Designing a minibinder for an archaeal TusA family protein

The target is an archaeal sulfurtransferase of the TusA family, or possibly one domain of it.

Target sequence: MSSNEVSTKVTHHLDVLGFYCPVPLHEMKKGLEQLKSGDVMQVIADDPETLHDIPMYLGRTDHILHDLINSSGEFTFIIEVSK

The starting design is a helical minibinder of 94 residues: SRAKRRVAEEFEGSPDYEFLLRAITAVMKARPALQREFKRSLYESGGFGSEELFFGFFQLLERHPEEVLAVFSGENRRRLEEARRRYLAIVASN

The target's site includes a loop carrying Phe19, Tyr20 and Cys21, a helix carrying Pro22, Val23, His26, Glu27 and Lys30, and another helix carrying Glu49, Asp53, Met56 and Tyr57. All structures and binding effects here are computed, and no binder has been made or tested. Mutations are always in the binder, and each variant is compared with the baseline, the best design so far.

What happens when Tyr17Trp and Lys29Ala are made together?

Result: Predicted affinity is much lower, and the binder has no reliable pose. In the baseline, Tyr17 hydrogen-bonds to the target's His26, Glu27 and Lys30, while Lys29 lies against target Tyr20. Tryptophan lacks the hydroxyl and alanine lacks the reach, so either could be responsible.

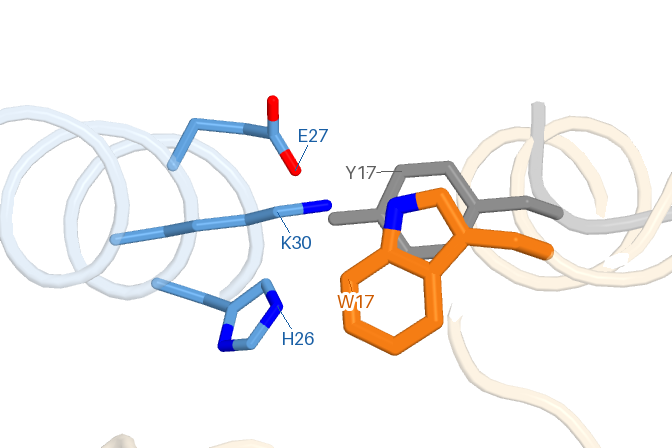
Tyr17Trp beside target His26, Glu27 and Lys30, with the old side chain gray, the new one orange and the target's residues blue. Each close-up shows one of several predicted models, with close polar atoms joined by dashes; the text follows the consensus of the predictions, so the two can differ.

How does Leu21Ser fare alongside Met28Ile?

Result: The pair gives far lower predicted affinity and no dependable complex. Leu21 normally rests on the target's Val23 and Glu27, and Met28 on its Pro22. Both replacements are shorter, which may leave that surface poorly covered.

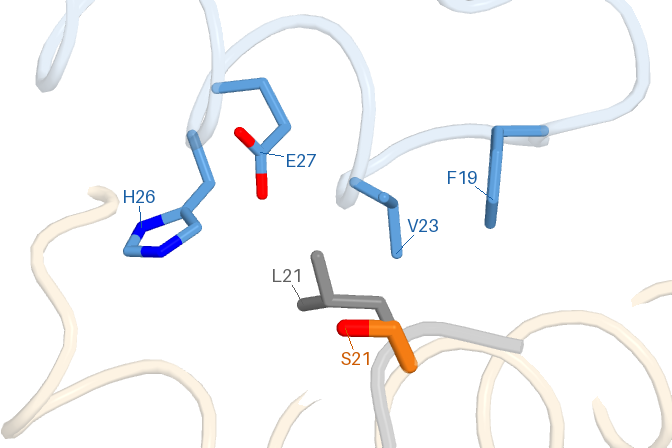
Leu21Ser with target Phe19, Val23, His26 and Glu27.

What about Leu21Ala with Leu53Ser?

Result: Again predicted affinity is much lower, with the binder's placement uncertain. The variant trims both the leucine over target Val23 and the one against target His26, probably sacrificing nonpolar packing.

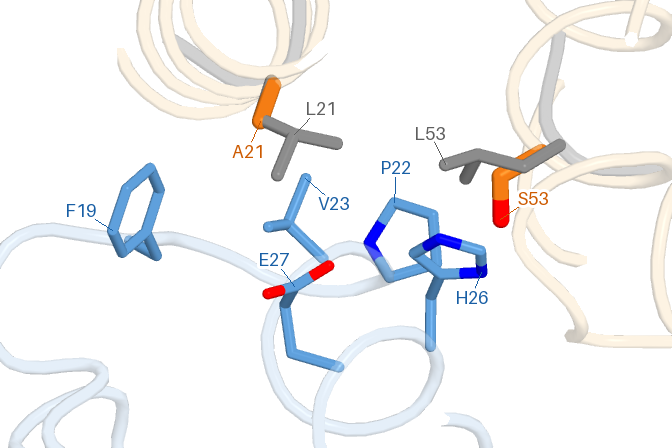
Leu21Ala and Leu53Ser laid onto the baseline's pose, near target Pro22, Val23, His26 and Glu27.

What do Gln35His and Phe55His do?

Result: Predicted affinity is about the same, so the baseline stays. Histidine preserves Gln35's hydrogen bond to the backbone of target Cys21 and adds contact with target Tyr20, suggesting that it can fill the same polar role. Binder position 55 has no lasting contact with the target in either form.

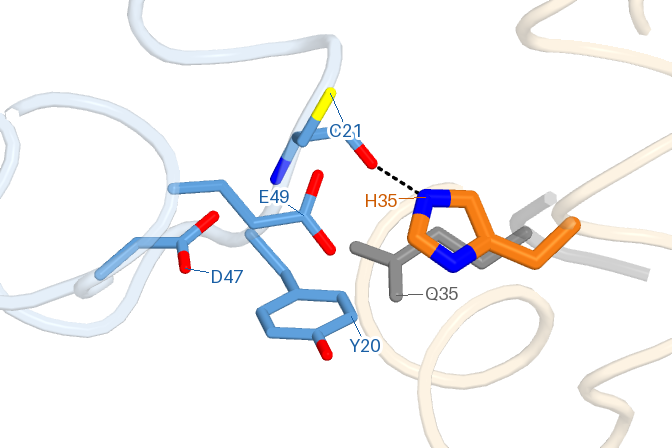
Gln35His among target Tyr20, Cys21, Asp47 and Glu49.

How does the design respond to Leu21Tyr and Lys39Arg?

Result: Predicted affinity is far lower, and no trustworthy pose emerges. Tyrosine may crowd the target's Val23 and Glu27. Arginine keeps the charge of Lys39, which forms salt bridges with target Glu49 and Asp53, but changes its shape. The two effects cannot be separated.

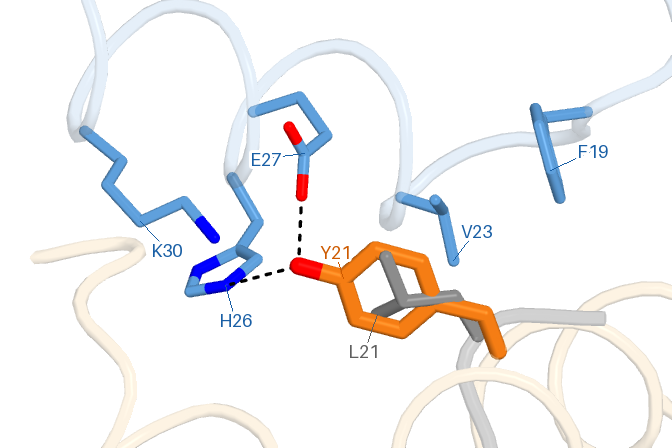
Leu21Tyr near target Phe19, Val23, His26, Glu27 and Lys30.

What does Thr25Ser do by itself?

Result: Predicted affinity is higher, and this variant becomes the baseline. Serine keeps threonine's hydrogen bond to the backbone of target Tyr20 and its contact with target Phe19, though packing on Tyr20 is lost. The contacts do not explain the gain; perhaps dropping the methyl group eases the fit against the loop.

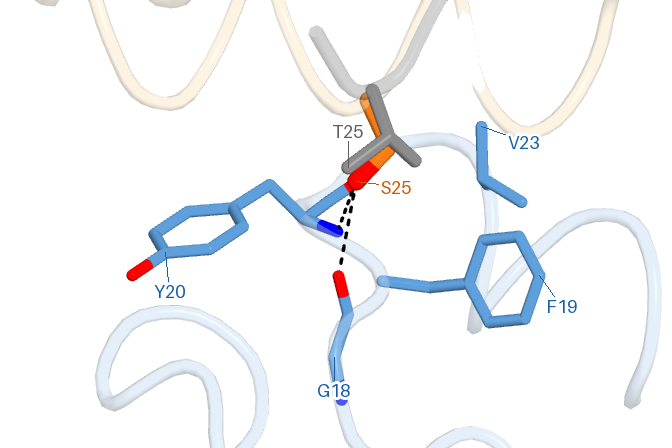
Thr25Ser beside target Gly18, Phe19, Tyr20 and Val23.

Where do Gln35Arg and Leu53Met take the design?

Result: They leave predicted affinity lower. Arg35 trades the hydrogen bond to the target's Cys21 backbone for a salt bridge with its Glu49. Met53 extends beyond target His26 to Pro22 and Val23, while the binder's Met28 leaves target Pro22 and its Phe48 leaves target Tyr57. The new contacts apparently do not repay the losses.

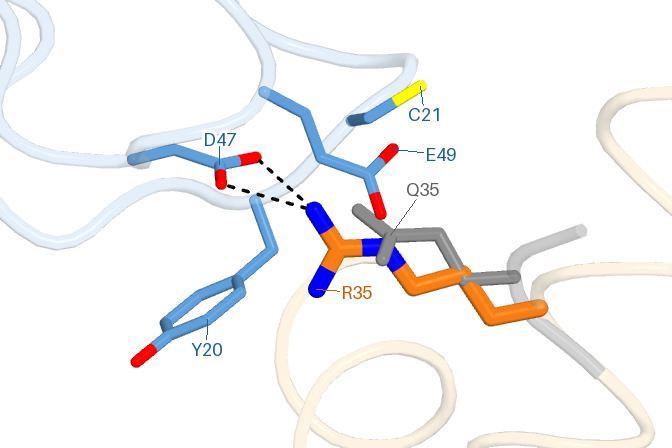
Gln35Arg with target Tyr20, Cys21, Asp47 and Glu49.

And Leu53Ser alone?

Result: Predicted affinity is much lower, with no convincing bound arrangement. This mutation is damaging even with Leu21 intact. Serine is probably too small and polar to replace leucine against target His26, and it may also weaken the binder's own helix packing.

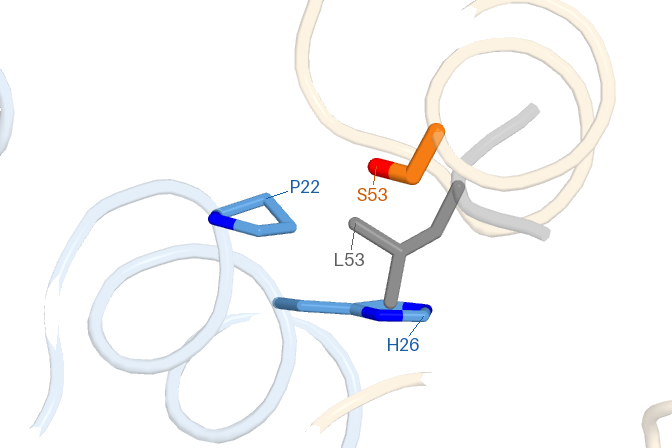
Leu53Ser near target Pro22 and His26.

What follows from Tyr17Arg together with Leu21Glu?

Result: Predicted affinity is higher, and both mutations join Ser25 in the baseline. Arg17 keeps tyrosine's hydrogen bond to target His26 and forms a salt bridge with target Glu27. Glu21 lies on the target's Val23 and Glu27, as leucine did, and also reaches its Phe19. Binder Ser25 now packs on target Tyr20.

There are apparent costs: Arg17 sits near the target's positive Lys30, Glu21 is near its negative Glu27, and binder Glu12 loses a salt bridge to Lys30. The new charges may partly balance each other, but neither mutation can be credited alone.

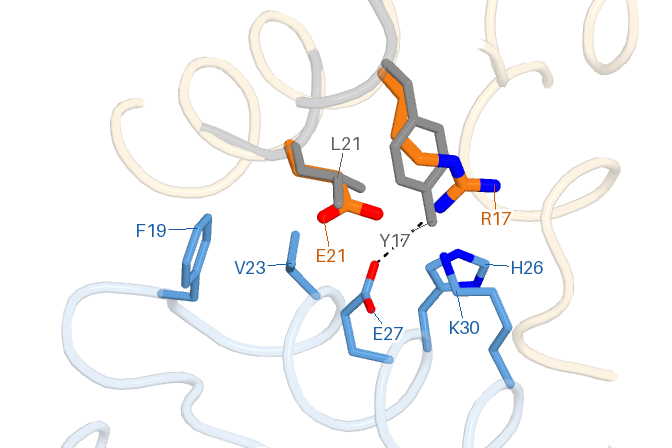
Leu21Glu and Tyr17Arg facing target Phe19, Val23, His26, Glu27 and Lys30.

How do Leu42Met and Tyr43Arg compare with this baseline?

Result: Their predicted affinity is lower. Methionine still meets target Pro22, but arginine gives up tyrosine's packing on target Met56 and finds no stable partner. Binder Arg17 also loses its bond to target His26. Removing the aromatic ring is a plausible cause, though it is not isolated.

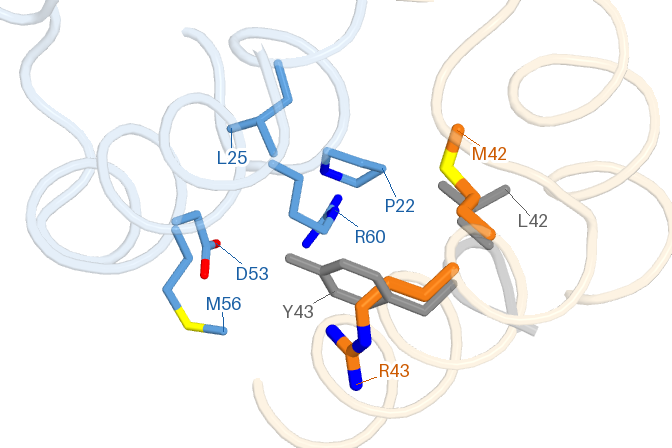
Tyr43Arg and Leu42Met with target Pro22, Leu25, Asp53, Met56 and Arg60.

What is the effect of Ser25Met?

Result: Predicted affinity is far lower. Methionine touches the target's Phe19, Tyr20 and Val23 but cannot make serine's hydrogen bond to the Tyr20 backbone. The binder's Arg17, Glu21 and Arg22 each lose a contact too, as though the larger side chain displaces their helix.

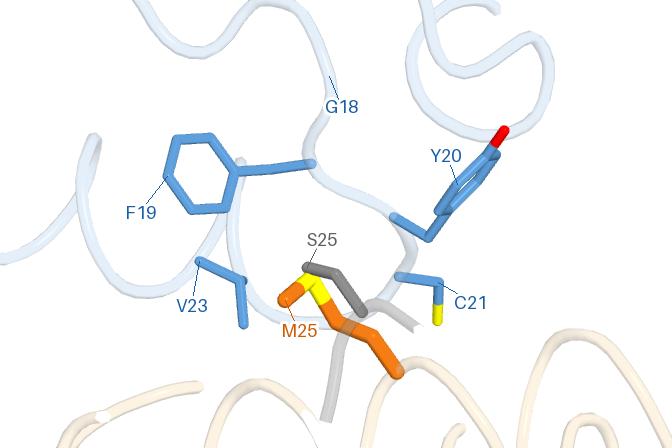
Ser25Met against target Gly18, Phe19, Tyr20, Cys21 and Val23.

And Ser25Asp, at the same position?

Result: This too has much lower predicted affinity. Aspartate retains the backbone hydrogen bond but no longer packs on target Tyr20, and binder Arg22 leaves target Phe19. The bond alone is evidently insufficient, and a charge may be costly in this close space.

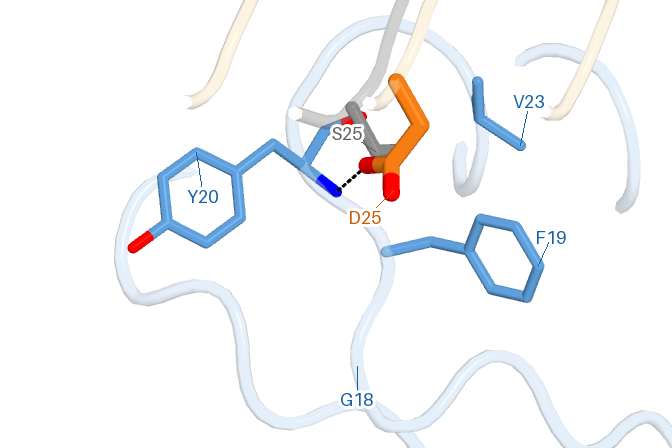
Ser25Asp beside target Gly18, Phe19, Tyr20 and Val23.

What comes of Ile24Leu?

Result: Predicted affinity is much lower. Leucine keeps isoleucine's contact with target Val23 and adds Pro22, but the binder's Arg17, Glu21 and Gln35 lose contacts with the target's His26, Glu27 and Asp47, respectively. Since the two residues are isomers, shape seems to matter here.

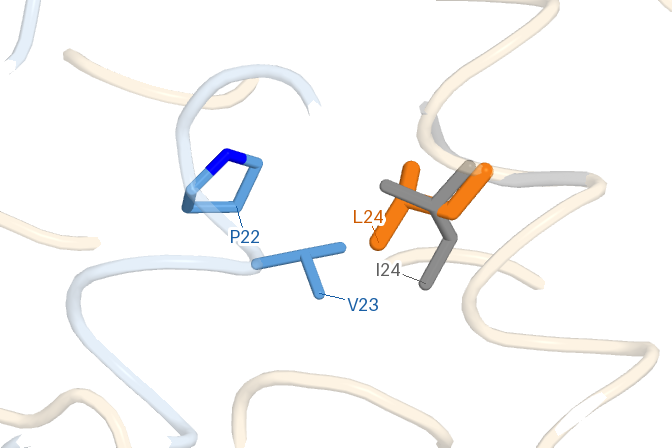
Ile24Leu over target Pro22 and Val23.

How does Arg22Asn fare?

Result: The variant has lower predicted affinity. Arginine's long side chain lies against target Phe19, whereas asparagine only grazes it, and binder Ser25 stops packing on target Tyr20. Asparagine is probably too short to cover the ring.

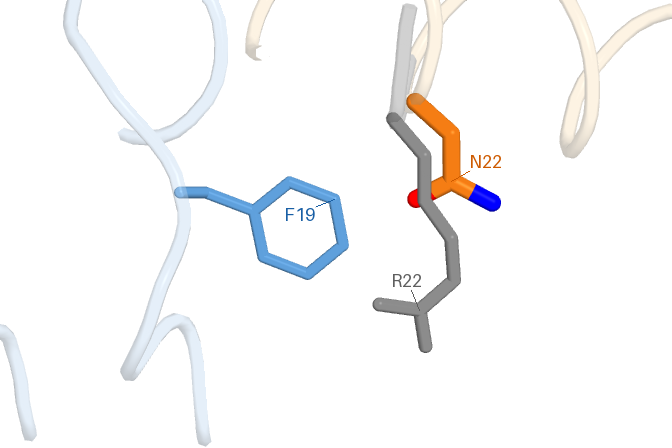
Arg22Asn next to target Phe19.

What does Gln35Leu change?

Result: Predicted affinity is lower. In this baseline, Gln35 hydrogen-bonds to the target's Cys21 backbone and Asp47, while leucine merely rests on its Tyr20 and Cys21. Binder Met28 and Phe48 also lose some of their packing. Together with the histidine and arginine variants, this suggests that the backbone bond is worth keeping.

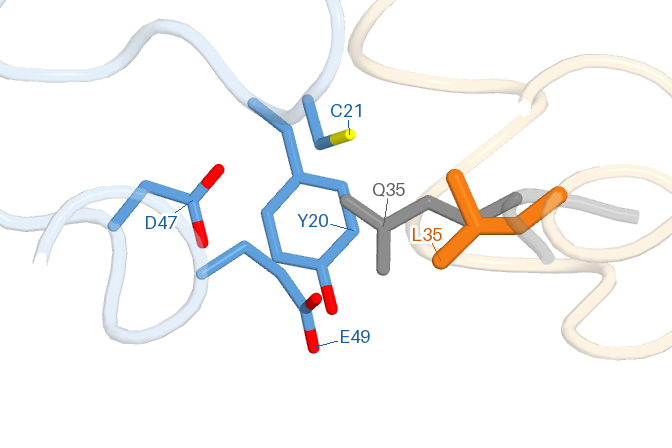
Gln35Leu among target Tyr20, Cys21, Asp47 and Glu49.

What if Lys29Pro is combined with Leu42Met?

Result: Predicted affinity is far lower. The new residues keep the old partners, target Tyr20 and Pro22 respectively, yet the binder's Arg17, Glu21 and Gln35 lose contacts. Proline may distort its helix, although Leu42Met has now appeared in two unfavorable pairs and could contribute.

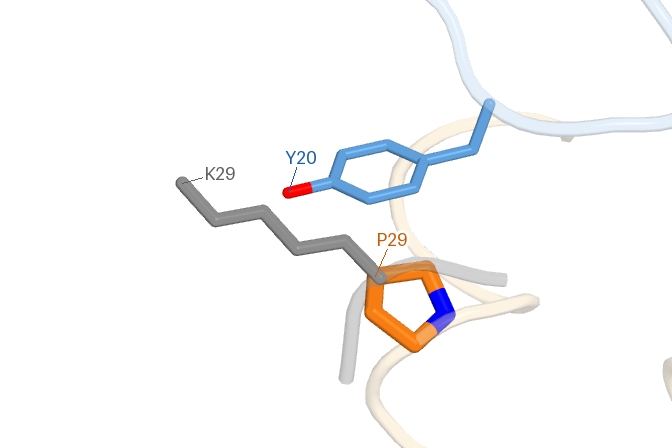
Lys29Pro beside target Tyr20.

What happens with Phe38Ser and Phe48Leu?

Result: The variant has much lower predicted affinity and no well-defined pose. Both baseline phenylalanines contact target Pro22, and Phe48, in a binder loop, also packs on the target's Leu25 and Tyr57. Removing both rings probably empties much of this hydrophobic patch.

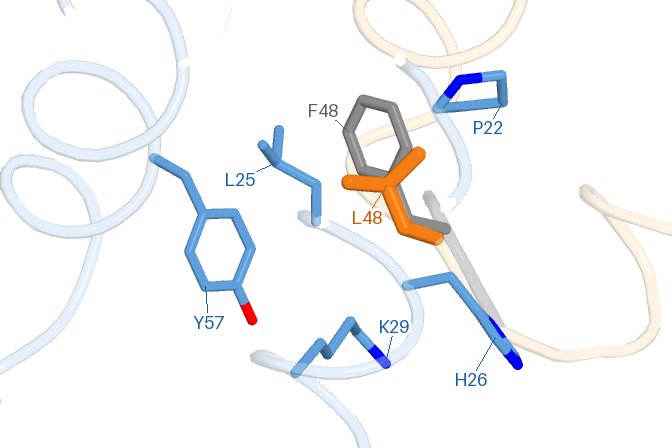
Phe48Leu with target Pro22, Leu25, His26, Lys29 and Tyr57.

How about Arg22Leu with Phe38Met?

Result: Here predicted affinity is far lower. Leucine still touches target Phe19 and methionine still touches target Pro22. Binder Arg17 loses its bond to target His26, while binder Glu12 regains its salt bridge to target Lys30. These contacts do little to explain so large a drop.

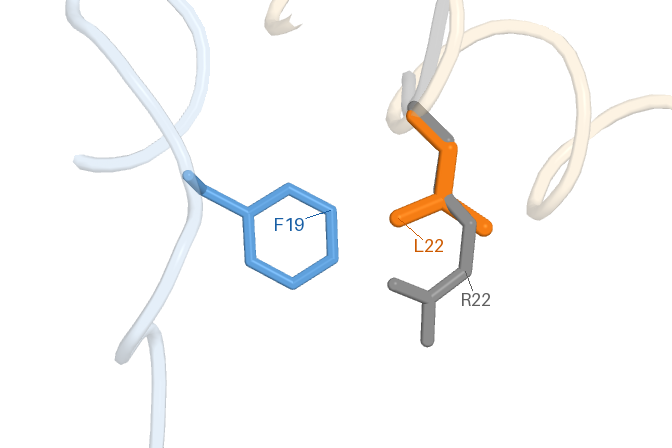
Arg22Leu against target Phe19.

What does Ile24Gln do?

Result: Predicted affinity is much lower. Glutamine only skims the target's Pro22 and Val23, where isoleucine packed on Val23, and the binder's Arg17, Glu21 and Met28 lose contacts. A polar amide seems a poor match for this nonpolar surface, and, like leucine, it lacks isoleucine's shape.

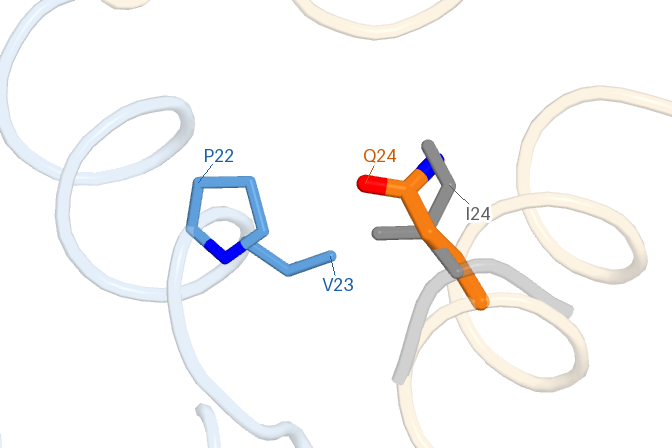
Ile24Gln near target Pro22 and Val23.

The best design overall carries Tyr17Arg, Leu21Glu and Thr25Ser. Its predicted affinity is much higher than that of the starting design, and its interface is modelled with confidence.

Final sequence: SRAKRRVAEEFEGSPDREFLERAISAVMKARPALQREFKRSLYESGGFGSEELFFGFFQLLERHPEEVLAVFSGENRRRLEEARRRYLAIVASN

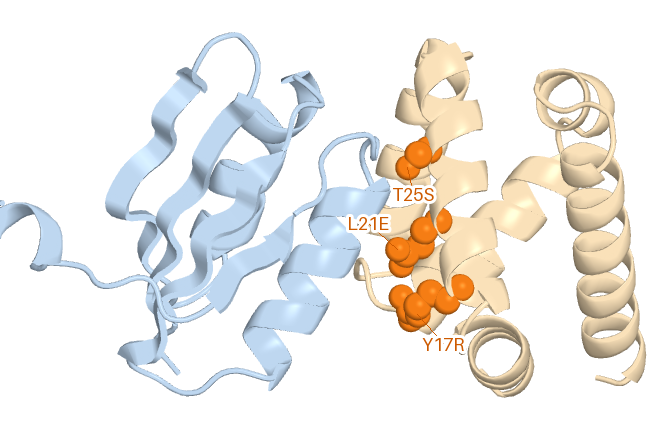
The final complex, with the target pale blue, the binder pale orange and the side chains that differ from the start as orange spheres.

The predictions favor a binder that fits hydrophobic side chains closely around the target's Pro22, Val23 and His26. Single mutations support isoleucine at binder position 24 and leucine at 53. Met28, Phe38, Leu42, Tyr43 and Phe48 complete the binder's packing surface, though the evidence for them comes only from paired changes.

Along the target's loop, the predictions favor a small, neutral hydrogen-bonding residue at binder position 25, with serine the best tried. They also favor a long side chain such as arginine at 22 against target Phe19, and glutamine or perhaps histidine at 35 to bond to the target's Cys21 backbone. Near target His26 and Glu27, binder Arg17 and Glu21 are favored as a pair, while binder Lys39 retains its salt bridges with target Glu49 and Asp53.

The changes to avoid in the binder, according to the predictions, are bulk or negative charge at 25, a different shape or polarity at 24, a small polar residue at 53, a short side chain at 22 and a purely nonpolar one at 35. Proline at 29 and the loss of aromatic rings are also suspect.